Designing a minibinder against a SpoIIAA-like protein

A phenylalanine stands out at this site, its aromatic ring carried on a helix rich in greasy side chains and glutamates. The target is a SpoIIAA-like protein from Ohtaekwangia, or possibly one domain of it, and the binder is an 80-residue miniprotein with three helices. Every structure and every effect on binding described here is predicted by computation, not measured.

Target sequence: MITRLHTVEGITLDFDSSVPYLLATYTGYATSQDFRSHCEFGITCVRQKVAEHGKVAWLTDLRKSEIFMEDDVKWTNEYWNVQVYESGLRYFALVMAENIFAAMNVEEFMEEHKRRKEPLVIKLFSDMESAAAWCREMLAV

Starting binder: DEKDRAIVESLARAREKIREQRKERRRRGRDDDDDDSDELDEREDIADEAAEAYFAGREPDSEGSREMVSRVADRAERRR

Modelled complex:
Amino acid sequence: MITRLHTVEGITLDFDSSVPYLLATYTGYATSQDFRSHCEFGITCVRQKVAEHGKVAWLTDLRKSEIFMEDDVKWTNEYWNVQVYESGLRYFALVMAENIFAAMNVEEFMEEHKRRKEPLVIKLFSDMESAAAWCREMLAV
Amino acid sequence: DEKDRAIVESLARAREKIREQRKERRRRGRDDDDDDSDELDEREDIADEAAEAYFAGREPDSEGSREMVSRVADRAERRR
Repeated sequence: MITRLHTVEGITLDFDSSVPYLLATYTGYATSQDFRSHCEFGITCVRQKVAEHGKVAWLTDLRKSEIFMEDDVKWTNEYWNVQVYESGLRYFALVMAENIFAAMNVEEFMEEHKRRKEPLVIKLFSDMESAAAWCREMLAV
Repeated sequence: DEKDRAIVESLARAREKIREQRKERRRRGRDDDDDDSDELDEREDIADEAAEAYFAGREPDSEGSREMVSRVADRAERRR
């Protein structure tokens, strides 16, 4: 069952109970305010779904995303990734952006995550099917 | 306006990375591996063209952008 949980301009958040995963879909440019608001709400969703289902993965679809502010990319690494891990998230899949500016944001995000040596597992995919299959595999213990 | 600022900042950062890469190469002498340097120059050119198209209200060259995005994705994937 797929449920819409939240929407801001440029970002929707859905829950798929069959995996389970939270799916954030980006379409166009989201302002820094809307981006951070979405991310904060997402932390509460992770906590709730872990309490309800014992586990949850996060899947971000960036295929139609436009650029992010660099401070927001840094904020995500320094704050959001830590908060969702503390809330019970272990697996975070990204589906790669199609435009060069967003792709450079993703590269920087992944490099910084590796430097930080945080325990959250973040993996990059070229398509939605591969990302979703990975989420199912990781959660099927 | 916010998006415009993000694009300007992204270009400045890309140019800074290229300057640092060229500076490091000079400190080690003329290196014998130019692949990373050439890719950074091409990446900057594609990003500059995409920004020009954006500010002119045109669609950017999608073929060059897709090729560069693929190379960026491959680098991010290899870093595990």

That phenylalanine is the target's Phe101. At the start, the binder's first helix runs past it and the target's Tyr29 and Ile67, the second reaches Met104 and Glu107, and the third lies over Met96, Ile100 and Ala103. Each trial makes substitutions in the working design, the best binder so far, and is compared with it.

1. If V69I and R80Q go into the binder, is the complex more or less stable? More stable, by prediction. In the third helix, Ile69 keeps valine's contacts with the target's Met96, Glu98, Ile100 and Ala103 and adds Asn99. At the binder's tip, Arg80 only grazes the target's Lys114, whereas Gln80 rests against Lys123 and Leu124 and hydrogen-bonds to the Leu124 backbone. Some neighboring contacts fade, but fuller packing, the new bond or both may outweigh them. The pair enters the working design.

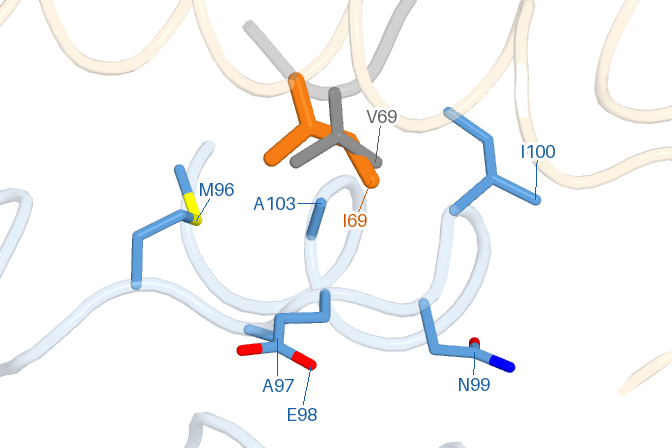
V69I is shown with the target's Met96 to Ile100 and Ala103, with the old side chain gray, the new one orange and target residues blue. In every panel, a dashed line is a polar contact in that particular model; the discussion ignores those that don't recur across predictions.

2. Would I7F with Q80L be a step backward? Yes, predicted binding worsens greatly, and the variant cannot be placed reliably on the target. Ile7, in the first helix, sits against the target's Ile67 and Phe101, where a ring may be too bulky. Leucine at 80 lacks glutamine's polar amide. Either could be responsible, and neither is kept.

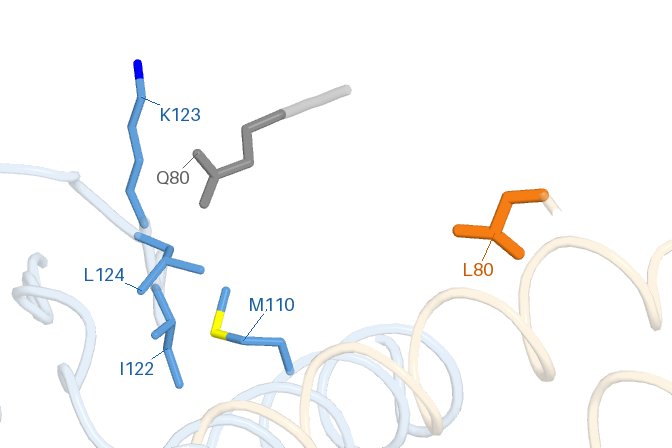
Q80L, laid onto the earlier design's pose, is shown with the target's Met110, Ile122, Lys123 and Leu124.

3. What would you expect K17R to do to the strength of binding? Next to nothing, the prediction says. Lys17, in the first helix, forms salt bridges with the target's Glu108 and Glu111. Arginine bridges Glu107 and Glu111 instead and still touches Glu108. This acidic patch seems content with either positive side chain, and lysine stays.

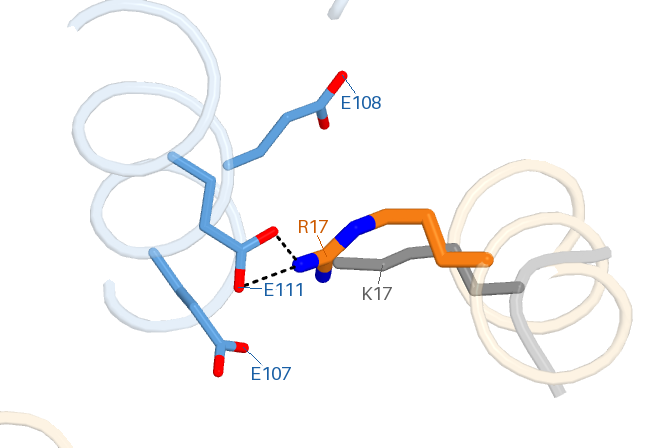
K17R is shown with the target's Glu107, Glu108 and Glu111.

4. With E9D and R43E in the binder, is the complex more or less stable? It is predicted to be far less stable, with no dependable binding arrangement. The binder's Glu9 merely brushes the target's Met69 and Glu70, while Arg43, in the second helix, pairs with the target's Glu107. Reversing that charge could turn attraction into repulsion, making R43E the likelier cause, though the trial does not isolate it. Both are dropped.

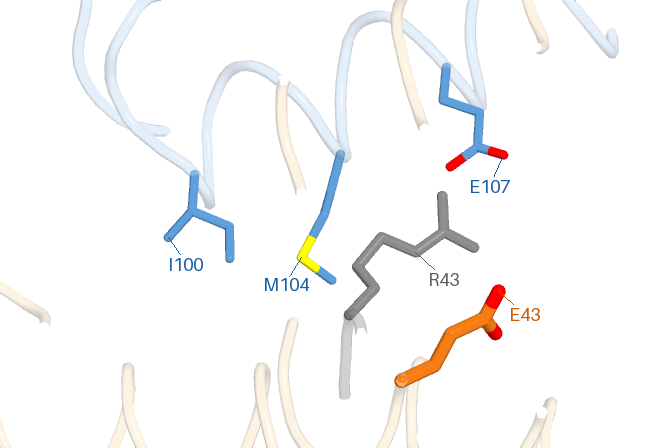
R43E is shown with the target's Ile100, Met104 and Glu107.

5. Do K3R and R13K set the binder back? Yes, modelled binding worsens, although both first-helix positions stay positive. Arg3 keeps lysine's salt bridge to the target's Glu66 and its contact with Tyr29, but no longer nestles against Glu66. Lys13 keeps arginine's bridge to the target's Glu108 and adds one to Glu70. The binder's Ile69 also slips off the target's Glu98. These mixed changes do not clearly explain the loss, and the working design is unchanged.

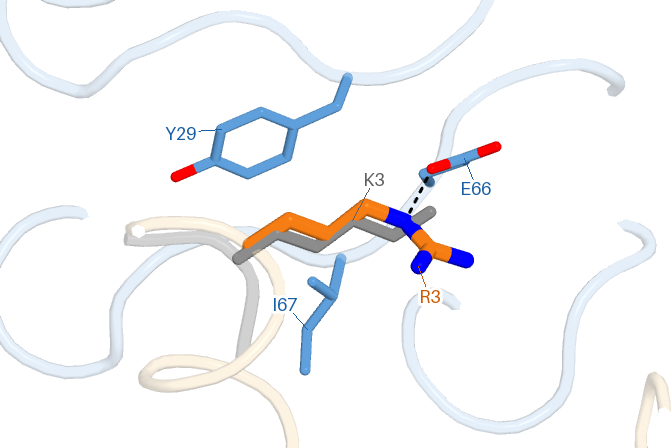
K3R is shown with the target's Tyr29, Glu66 and Ile67.

6. What, if anything, should V72I do to binding? It is predicted to strengthen it. In the working design, Val72 of the third helix touches only the target's Met96. Isoleucine, one carbon larger, reaches Ala103 and Glu107 as well, restoring contacts that valine makes in the starting binder. The extra carbon probably fills a gap against the target's helix. V72I is carried forward.

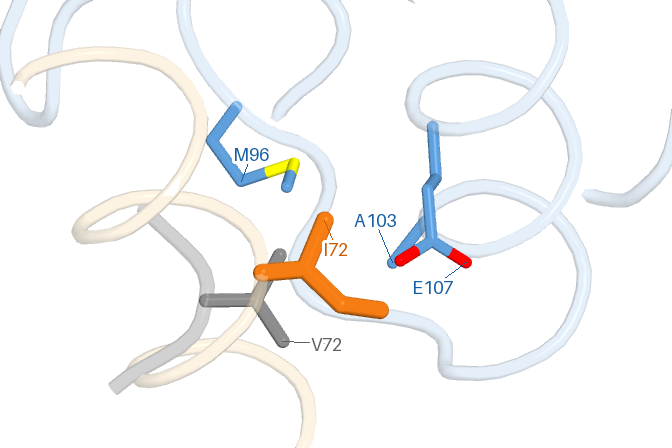
V72I is shown with the target's Met96, Ala103 and Glu107.

7. If the binder takes E2T and K17R, does the complex gain or lose stability? It loses a great deal in the prediction. Glu2, at the head of the first helix, hydrogen-bonds to the target's Tyr29 and Ser32 backbone and lies along Tyr29, Thr31 and Met69. The shorter threonine only touches Tyr29. Arg17 bridges the target's Glu108 but misses Glu111. Since K17R alone makes little difference in trial 3, the loss of glutamate's reach is the likelier cause. Neither is kept.

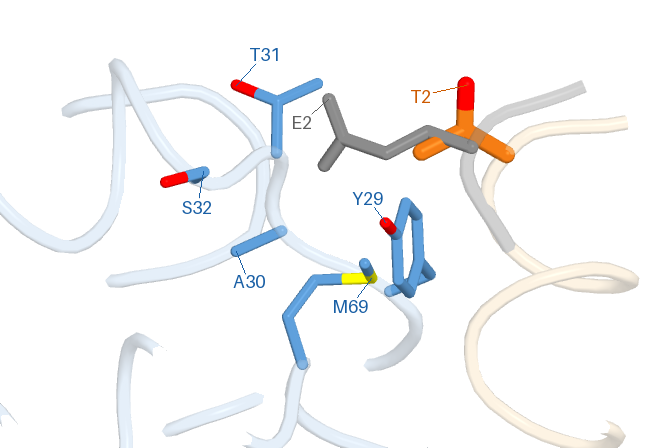
E2T is shown with the target's Tyr29, Ala30, Thr31, Ser32 and Met69.

8. Would I69D be a step backward? Yes, computed binding worsens. Ile69 fills a largely greasy patch around the target's Met96, Ile100 and Ala103, whereas aspartate finds no lasting contact. The binder's Met68 also leaves the target's Ile100, and Ile72 leaves Met96 and Glu107. A short, charged side chain is costly to bury, which probably loosens this stretch of helix. Isoleucine stays.

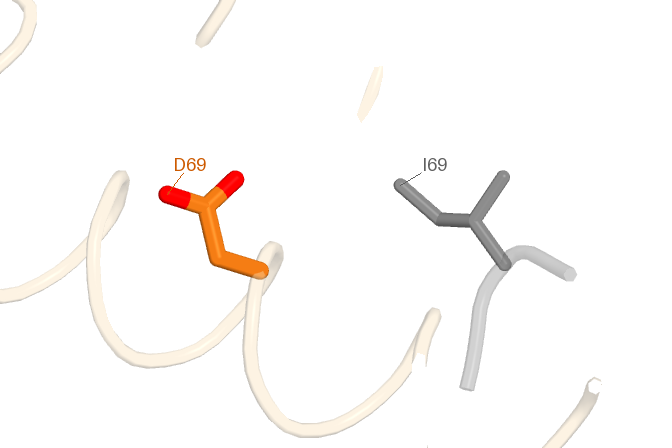
I69D is shown with the old binder laid onto the new pose and no target residue near enough to draw.

9. What would you expect from K3Y together with I7N? Predicted binding becomes far weaker, and no trustworthy placement emerges. Tyrosine cannot reproduce Lys3's salt bridge with the target's Glu66, and asparagine puts a polar group where Ile7 meets the target's greasy Ile67 and Phe101. Both are plausible causes, and both are discarded.

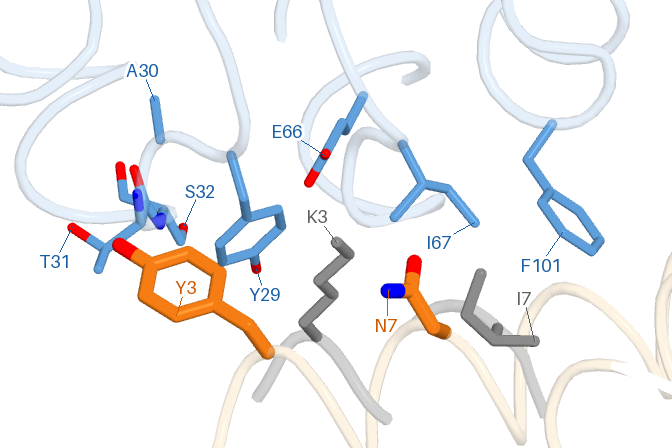
K3Y and I7N, laid onto the earlier design's pose, are shown with the target's Tyr29 to Ser32, Glu66, Ile67 and Phe101.

10. Do S10N and L11Q leave the complex more or less stable? More stable, as modelled. In the first helix, Ser10 only skims the target's Ile67, Phe101 and Met104, while Asn10 settles against Ile67. Neither leucine nor glutamine at 11 holds a steady contact. In the second helix, Arg43 now lies against the target's Met104, and Ile46 against Ile100 and Met104. The gain may come partly from this closer seating, though neither substitution can be credited alone. Both join the working design.

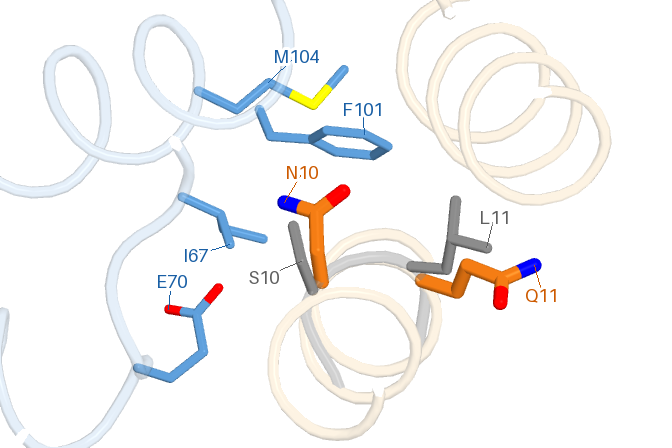
S10N and L11Q are shown with the target's Ile67, Glu70, Phe101 and Met104.

11. Is I7V a setback for this binder? No, in the prediction it is more like standing still. Valine gives up isoleucine's contact with the target's Ile67 but keeps Phe101. A slightly smaller branched, greasy residue appears sufficient, whereas phenylalanine and asparagine at this position each belong to a pair that fares far worse. Ile7 remains.

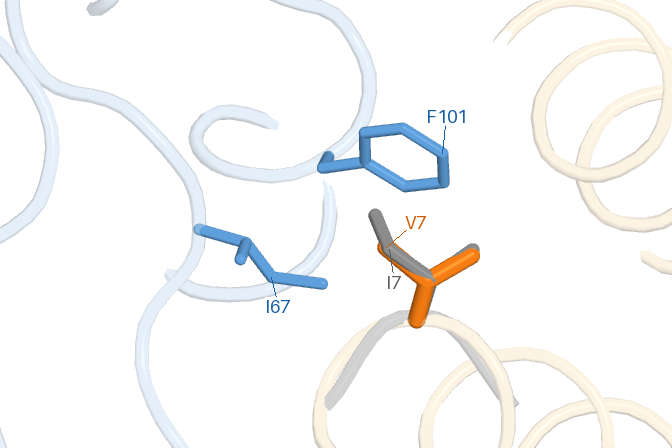
I7V is shown with the target's Ile67 and Phe101.

12. What should A14Q and F55A do to the strength of binding? Little or nothing, by computation. Gln14, in the first helix, reaches the target's Met104, which alanine does not. Position 55, in the second helix, has no steady contact either way. Meanwhile the binder's Arg43 and Ile46 lose their packing against Met104, and Ile46 leaves Ile100, so gains and losses may cancel. The pair is not kept.

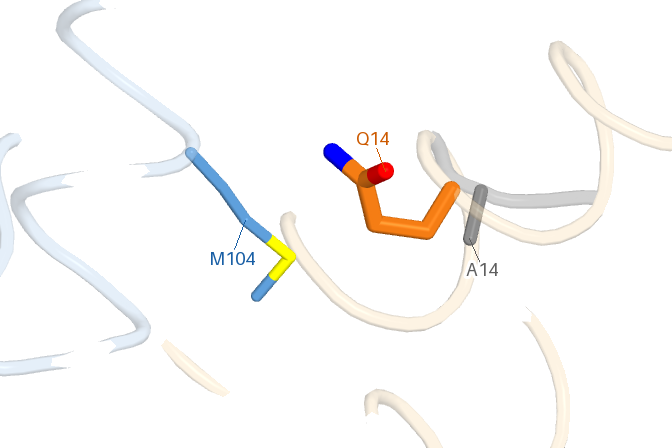
A14Q is shown with the target's Met104.

13. With A14Q and R30A, is the complex more or less stable? About equally stable, the prediction says. The binder's position 30 lies in a loop and makes no lasting contact as arginine or alanine. Gln14 again meets the target's Met104, and Arg43 and Ile46 again lose the same packing. The repeat suggests that glutamine competes with the second helix for this methionine. The working design stands.

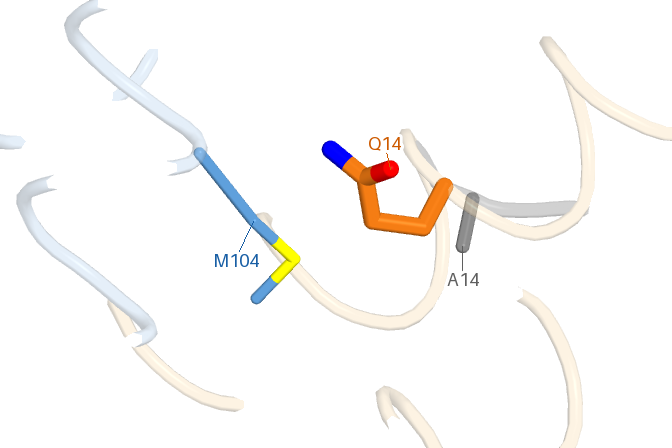
A14Q is shown beside the target's Met104.

14. Would R43I be a step backward? Yes, predicted binding worsens. Arg43 lies along the target's Met104, hydrogen-bonds to its backbone and forms a salt bridge with Glu107. Isoleucine keeps none of this, and the binder's Ile46, Pro60 and Ser65 lose their respective contacts with the target's Met104, Phe101 and Ile100. The position seems to need length and positive charge, which also fits trial 4. Arginine stays.

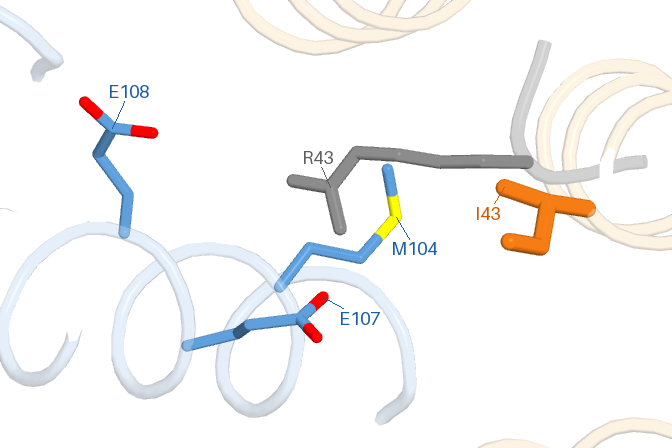
R43I is shown with the target's Met104, Glu107 and Glu108.

15. What would you expect R43K to do to binding? It is predicted to change little. Lysine loses the hydrogen bond to the target's Met104 backbone but still lies along Met104 and pairs with Glu107. That bond therefore appears dispensable as long as a long, positive side chain remains. With no clear gain, R43K is not adopted.

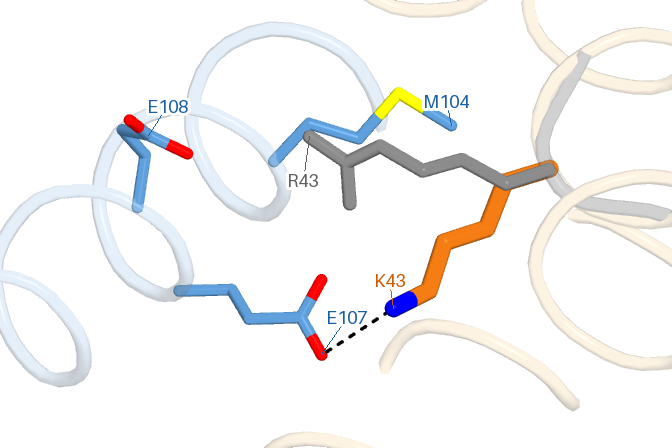
R43K is shown with the target's Met104, Glu107 and Glu108.

16. If R43K and D45E go in together, does the complex gain or lose stability? It stays about equally stable in the model. Lys43 again keeps the target's Met104 and Glu107, and position 45, also in the second helix, has no steady contact with either acid. Contacts shift elsewhere, with the binder's Ala51 meeting the target's Phe101 as Tyr54 leaves it, to little net effect. Neither substitution is kept.

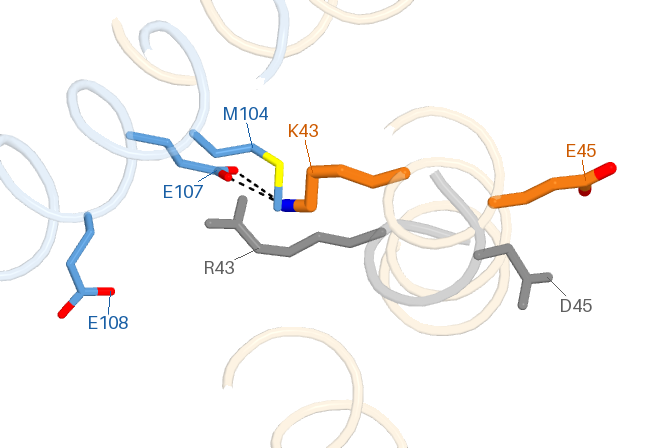
R43K and D45E are shown with the target's Met104, Glu107 and Glu108.

The best design overall is the one from trial 10, carrying S10N, L11Q, V69I, V72I and R80Q. It is predicted to bind far better than the starting binder, and its interface is modelled with confidence.

Final binder: DEKDRAIVENQARAREKIREQRKERRRRGRDDDDDDSDELDEREDIADEAAEAYFAGREPDSEGSREMISRIADRAERRQ

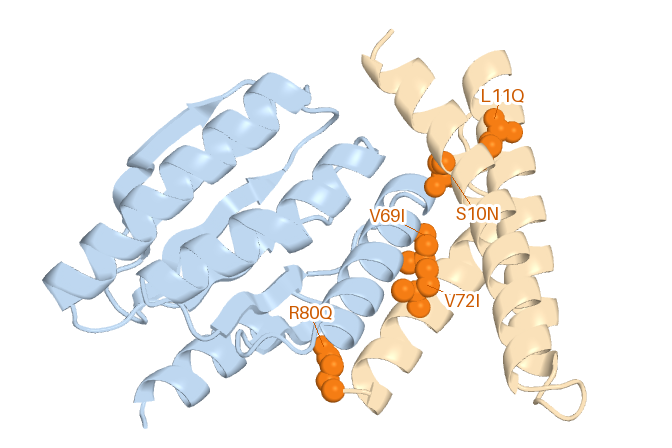
The whole final complex is shown with the target pale blue, the binder pale orange and the side chains that differ from the start as orange spheres.

For this target, the predictions favor a greasy center flanked by charged and polar contacts. Isoleucines at binder positions 69 and 72 cover the target's Met96, Ile100 and Ala103, and isoleucine or valine at 7 meets Phe101, along with the binder's Ala50, Tyr54 and Pro60. Position 43 needs arginine or lysine to span the target's Met104 and Glu107, while positive residues at 13, 17 and 75 face the acidic stretch of Glu107, Glu108 and Glu111. Near the target's Tyr29 and Glu66, the binder's Glu2 and Lys3 are best retained. Asn10 with Gln11, and Gln80 with Ile69, are favored as pairs.

The predictions argue against aspartate at binder position 69 and isoleucine at 43. Less certainly, because these come only in pairs, they argue against an acid at 43, a short residue at 2 and an aromatic or polar one at 7. They also caution that preserving charge, as K3R with R13K does, is no guarantee of preserving predicted binding.